Fitting a minibinder to a RelE/ParE family toxin

This site asks a binder to cover hydrophobic side chains while also accommodating the lysines, arginines and polar backbone groups beside them. It spans the helices and N-terminal segment of the target, a RelE/ParE family toxin from a type II toxin-antitoxin system of Gammaproteobacteria. The binder has 87 residues. All structures here are computed models, and all outcomes are predictions, not measurements.

Target sequence: MVVWTPRARDDLKAIHDYIAQDAPINAKKVTRDILSKAATLVDLPPLASKVVREVNDESLREISIHSWRIIYHLRDQQIYIITLVHKRRMLTPEDF

Starting binder: SWKEAAELVIFAMETIYLGTEKQQKRASEEFSDDVMEKAINALGGLVGKGGKETPEEARRIMQKFLSDEEIERVVEFAAKVLKEENQ

Co-folded model of the target and the binder:
Amino acid sequence: MVVWTPRARDDLKAIHDYIAQDAPINAKKVTRDILSKAATLVDLPPLASKVVREVNDESLREISIHSWRIIYHLRDQQIYIITLVHKRRMLTPEDF
Amino acid sequence: SWKEAAELVIFAMETIYLGTEKQQKRASEEFSDDVMEKAINALGGLVGKGGKETPEEARRIMQKFLSDEEIERVVEFAAKVLKEENQ
Repeated sequence: MVVWTPRARDDLKAIHDYIAQDAPINAKKVTRDILSKAATLVDLPPLASKVVREVNDESLREISIHSWRIIYHLRDQQIYIITLVHKRRMLTPEDF
Repeated sequence: SWKEAAELVIFAMETIYLGTEKQQKRASEEFSDDVMEKAINALGGLVGKGGKETPEEARRIMQKFLSDEEIERVVEFAAKVLKEENQ
């Protein structure tokens, strides 16, 4: 099971609402794709994801779908979705 | 059918997490944080099938995370929301 933090849930809604202003069908598709991609994390081999480059911590990982980065923490074999960010946004220590 | 139930579950979950503030407040009053956490995982599994799942596959995906009672409550929530939107 993948745990969605409150921050990550808020990010998901913000992404949906931003796209939905002009493209409601695409907003639905993108958010479904993000949800589906996150669900694959439980079966993902370590090689298929990468460590977050902005931070020197091997437990913080990411996978991408469309223009979005799914940032997650692997802790005690439990997956925590920390935040969803646009590929052009630089992460800071405050994001963690 | 389980296929129709799966479609209602997807609608309910999207309303819970992506709906209006009013709809999200209703969801938080209806469901505990534990159920909400299970539900988003079930939603991820269901949407990953792209609507091509058999009724049995949809049942297995939902039951992986939610009890039968929890699934029933989620379906009822969807039905209430849809009924109110059509009024």

Each trial makes a substitution in the baseline, meaning the best binder so far.

1. Problem: Val47, in binder helix 3, rests against the target's Arg32 and Ser36. Does the V47E variant bind better or worse than the baseline? Solution: Worse; predicted binding drops, and Val47 stays. The variant has no reliably modelled placement, so its contacts are unknown. Glutamate could in principle pair with Arg32, but the cost of partly burying a charge may outweigh that.

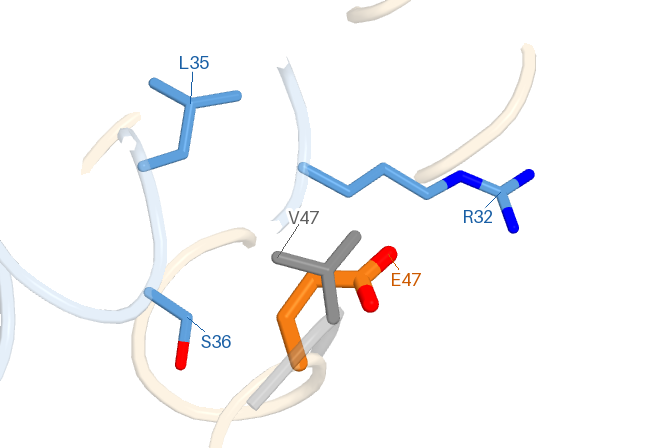
V47E beside target Arg32, Leu35 and Ser36, with the old side chain in gray, the new one in orange and target residues in blue. Each close-up shows one of several predicted models, with close polar atoms joined by dashes; the text goes by what most predictions agree on, which may be fewer bonds.

2. Problem: Ile40, also in binder helix 3, touches target Trp4 and Leu35. Could I40Q cost the binder some of its grip? Solution: Yes, the predicted grip loosens, and Ile40 stays. Again the binder's placement is uncertain. A polar amide is probably a poor partner for these hydrophobic side chains.

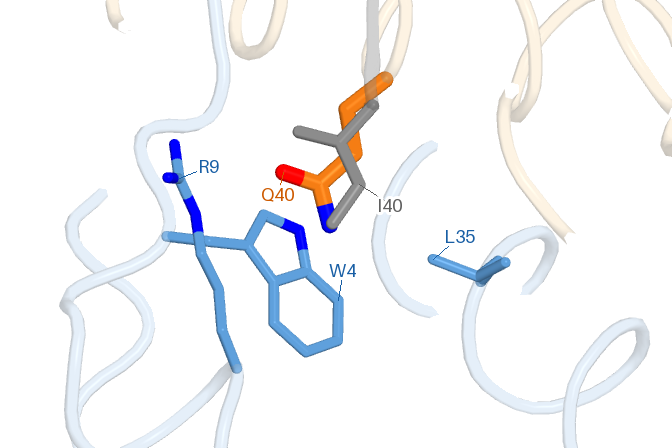
I40Q with target Trp4, Arg9 and Leu35.

3. Problem: Glu37, in binder helix 3, lies against target Met1 and Val3. Does E37Q give better affinity than the baseline has? Solution: Yes, better predicted affinity, and E37Q is carried forward. Gln37 contacts target Val3 and Trp4 and hydrogen-bonds to the Trp4 backbone, while binder Asp33 gains a salt bridge with target Arg9. An amide can donate a hydrogen bond as well as accept one, which likely suits this backbone better than a carboxylate does.

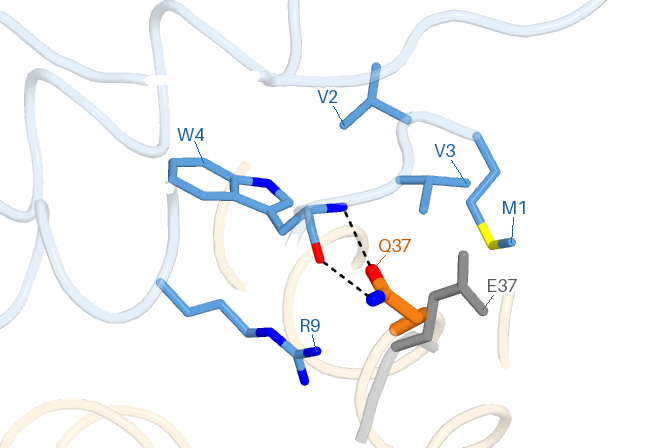
E37Q with target Met1, Val2, Val3, Trp4 and Arg9.

4. Problem: Tyr17, in binder helix 1, leans on target Arg9. Does the Y17M variant lose or gain affinity? Solution: It gains predicted affinity and becomes the baseline. Met17 reaches target Leu12 and Leu35, although binder Ile40 loses touch with Leu35 and binder Val47 with target Ser36. The flexible, nonpolar methionine may settle against the leucines more easily than a rigid ring can.

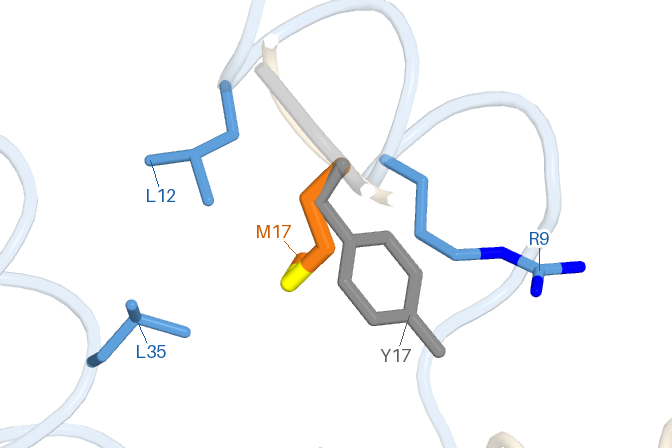
Y17M with target Arg9, Leu12 and Leu35.

5. Problem: Binder Val47 now touches only target Arg32. If we make V47A, do we lose affinity? Solution: No, predicted affinity is kept, but without a gain the baseline retains valine. Ala47 still meets Arg32, suggesting that a small nonpolar group is enough where glutamate fares poorly.

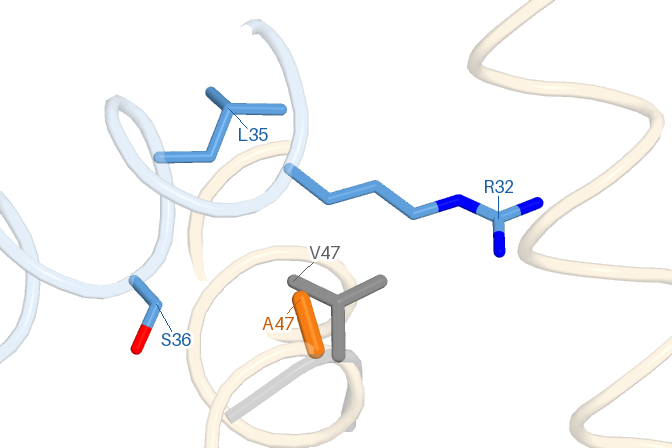
V47A with target Arg32, Leu35 and Ser36.

6. Problem: Binder Ile40 now rests on target Trp4 alone. Does the I40M variant hold the target more tightly? Solution: Seemingly not; its modelled grip loosens, and Ile40 stays. Met40 touches target Trp4 and Arg9, and binder Glu14 picks up target Lys28, but binder Leu18 parts from target Leu12. Hydrophobicity alone appears insufficient here, perhaps because methionine, like glutamine, is too flexible.

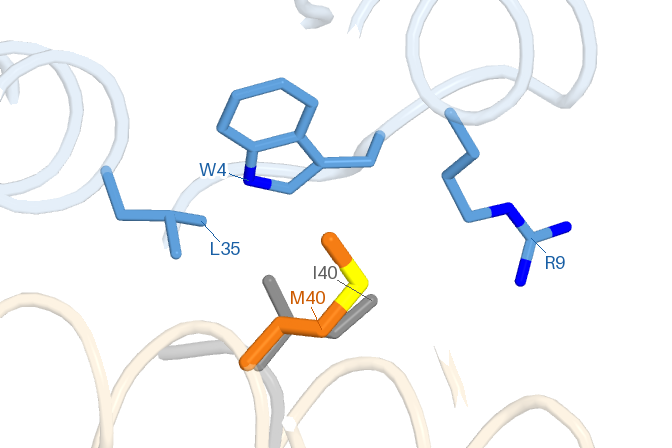
I40M with target Trp4, Arg9 and Leu35.

7. Problem: Asn41, in binder helix 3, contacts target Met1 and Val2 and hydrogen-bonds to the Val2 backbone. Does the N41S variant bind the target better or worse than the baseline? Solution: Far worse; predicted binding drops sharply, and Asn41 stays. Ser41 only grazes those residues, and the hydrogen bond is gone. Renewed contacts from binder Gln24 to target Lys13 and binder Val47 to target Ser36 do not compensate. Serine is probably too short to reach the backbone.

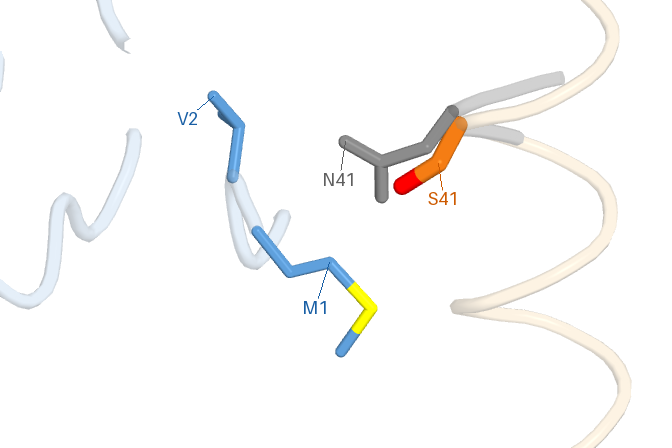
N41S with target Met1 and Val2.

8. Problem: Leu43, in binder helix 3, sits against target Leu35. Could L43A cost the binder some grip? Solution: No, the predicted grip tightens, and L43A joins the baseline. Ala43 makes no lasting contact itself, but binder Met13 now meets Leu35, and binder Met17 adds target Trp4 and Arg9. Trimming the leucine plausibly gives these methionines room to fit the target.

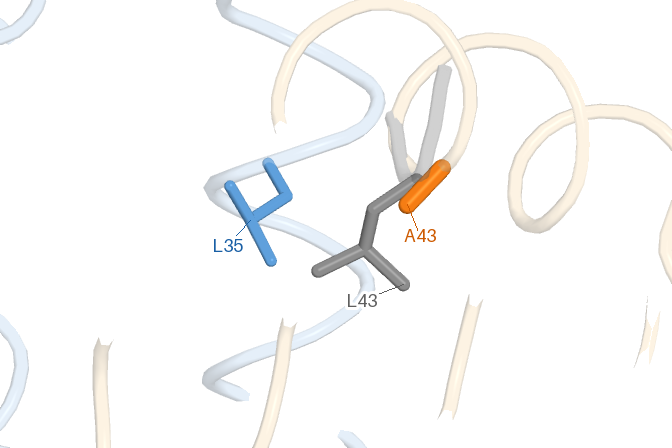
L43A with target Leu35.

9. Problem: Phe65, in binder helix 4, touches target Met1. Does F65Y give better affinity than the baseline has? Solution: No, predicted affinity is about equal, and Phe65 stays. Tyr65 keeps the same contact, and its hydroxyl appears to add nothing useful.

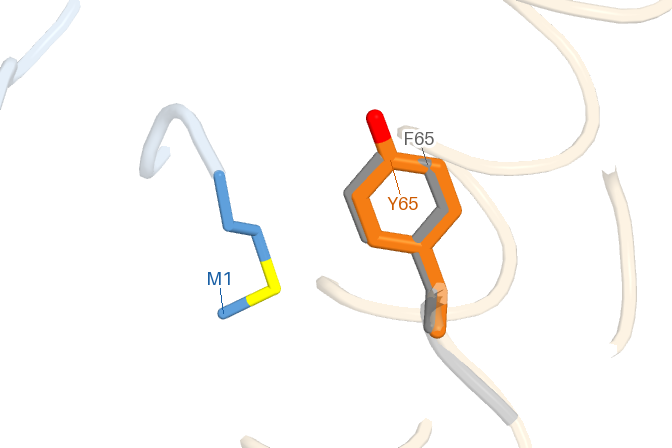
F65Y with target Met1.

10. Problem: F65A removes that same binder ring from beside target Met1. Does the variant lose or gain affinity? Solution: Neither gain nor loss is predicted, and the baseline stands. Ala65 has no consistent contact with the target, which suggests that the ring's contact with Met1 contributes little.

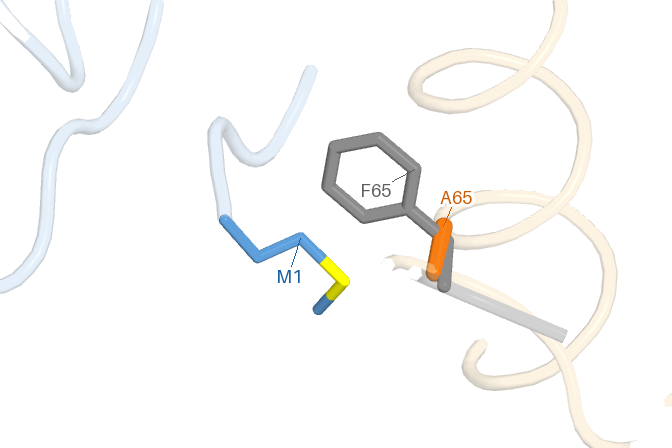
F65A with target Met1.

11. Problem: Gln24, in binder helix 2, just brushes target Lys13. If we make Q24E, do we lose affinity? Solution: Yes, predicted affinity falls, and Gln24 stays. Despite its opposite charge, Glu24 forms no stable contact with Lys13, and the backbone of binder Leu18 loses its hydrogen bond to that lysine. This indirect loss may explain the drop.

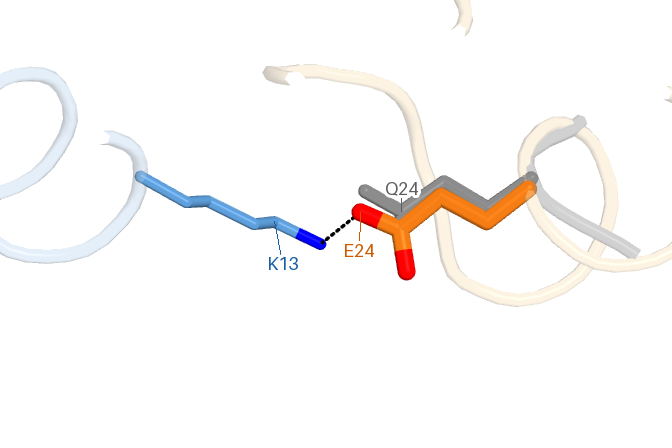
Q24E with target Lys13.

12. Problem: I40F puts a ring where binder Ile40 meets target Trp4. Does this variant hold on more tightly? Solution: Seemingly not; its computed grip stays similar, and Ile40 remains. Phe40 touches target Trp4 and Arg9, while binder Met17 gives up Arg9. Met40 reaches the same partners yet fares worse, so a stiffer hydrophobic side chain may be what counts, though the two trials have different baselines.

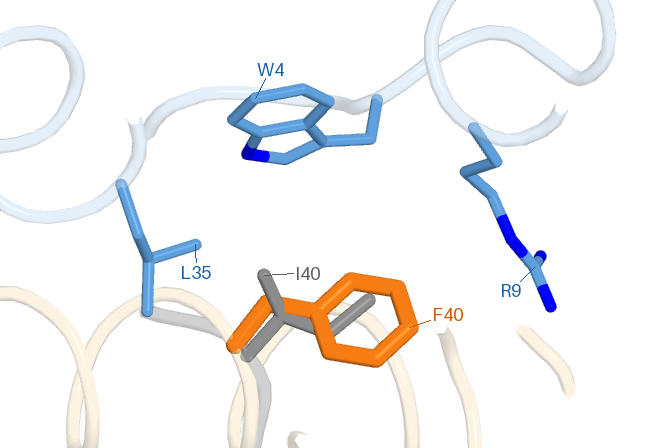
I40F with target Trp4, Arg9 and Leu35.

13. Problem: Binder Gln37 contacts target Val3 and Trp4 and hydrogen-bonds to the Trp4 backbone. Does the Q37F variant bind better or worse? Solution: Far worse; predicted binding drops steeply, and Gln37 stays. Phe37 lies against target Met1 and Val3 without the hydrogen bond. Binder Asp33 loses its salt bridge with target Arg9 and binder Ile40 leaves Trp4, though binder Lys64 gains a salt bridge with target Asp43. Losing the amide's anchor probably lets helix 3 shift.

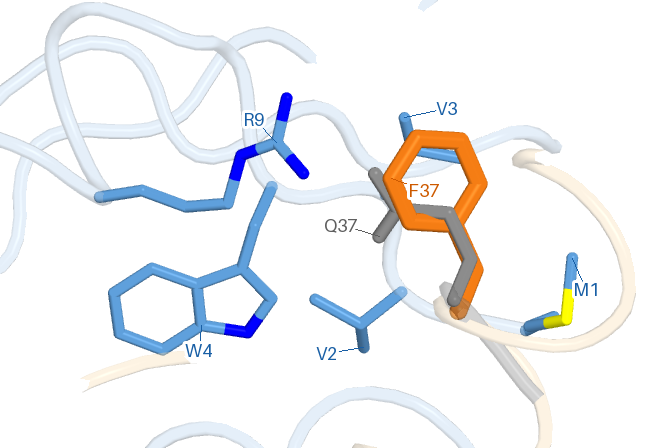
Q37F with target Met1, Val2, Val3, Trp4 and Arg9.

14. Problem: Glu30, in binder helix 2, has no persistent contact with the target. Could E30K cost the binder some grip? Solution: No, the predicted grip stays as before, and Glu30 is retained. Lys30 does not engage the target either, so the reversed charge is probably too distant to matter.

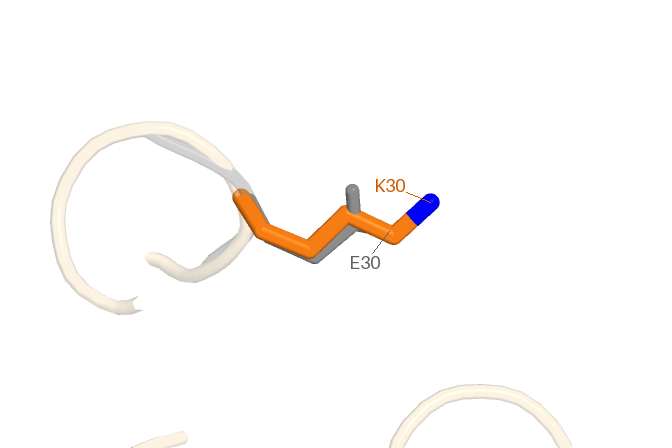
E30K, with no target residue near enough to be drawn.

15. Problem: Gly44, in binder helix 3, lightly touches target Leu35, Ser36 and Ala39. Does G44F give better affinity than the baseline has? Solution: No, much poorer predicted affinity, and Gly44 stays. Phe44 presses on Leu35 and Ala39, but binder Leu18 loses its contact and backbone hydrogen bond with target Lys13, and binder Ile40 loses target Trp4. The ring likely wedges apart surfaces that glycine allows to approach closely.

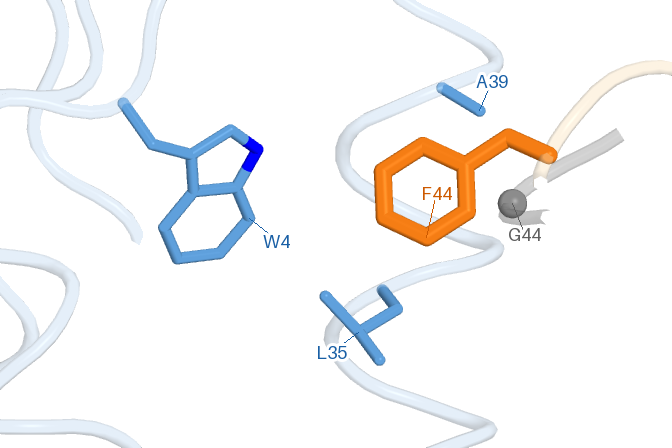
G44F with target Trp4, Leu35 and Ala39.

16. Problem: Gly48, in binder helix 3, skims target Ser36. Does the G48A variant lose or gain affinity? Solution: Neither, by prediction, and Gly48 stays. Ala48 touches Ser36 just as faintly, while binder Val47 loses its contact with that serine. There seems to be room for a methyl group but no benefit from it.

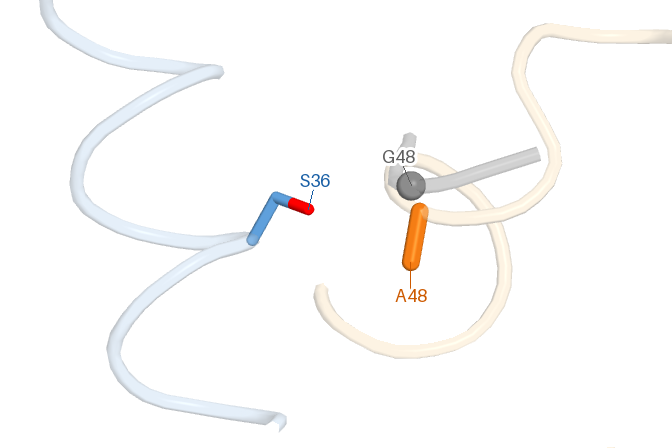
G48A with target Ser36.

The best design overall carries E37Q, Y17M and L43A, and it is predicted to bind far better than the start.

Final binder: SWKEAAELVIFAMETIMLGTEKQQKRASEEFSDDVMQKAINAAGGLVGKGGKETPEEARRIMQKFLSDEEIERVVEFAAKVLKEENQ

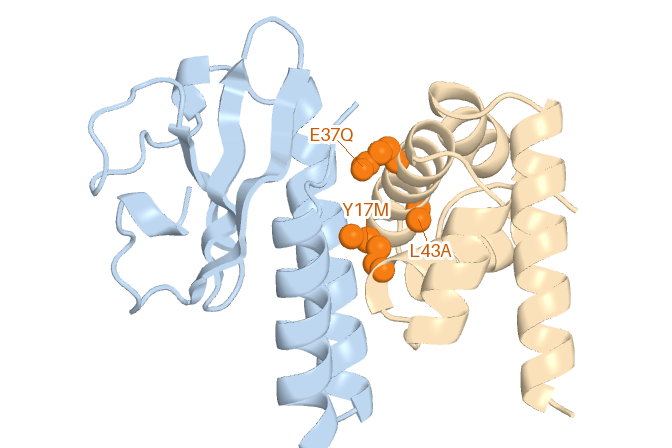
The whole final complex, with the target in pale blue, the binder in pale orange and the side chains that differ from the start as orange spheres.

For this target, the predictions favor amides at binder positions 37 and 41, where glutamine and asparagine hydrogen-bond to the backbone of target Trp4 and Val2. Between them, position 40 does best with a firm hydrophobic side chain, isoleucine or phenylalanine, against Trp4. The predictions also favor methionine at 17, touching target Trp4, Arg9 and Leu12, together with a small residue at 43, which appears to let binder Met13 reach target Leu35.

The modelled interface further includes salt bridges from binder Glu14 to target Arg32 and binder Asp33 to target Arg9, while binder Leu18 nestles among target Leu12, Lys13, His16 and Thr31, although no trial varies these binder positions. Positions 30, 48 and 65 tolerate the substitutions tried, and 47 accepts valine or alanine. The predictions argue most strongly against a bulky ring at 37 or 44 and a shortened side chain at 41. They also disfavor glutamine or methionine at 40, and glutamate at 24, 37 or 47, even with a positive target residue nearby.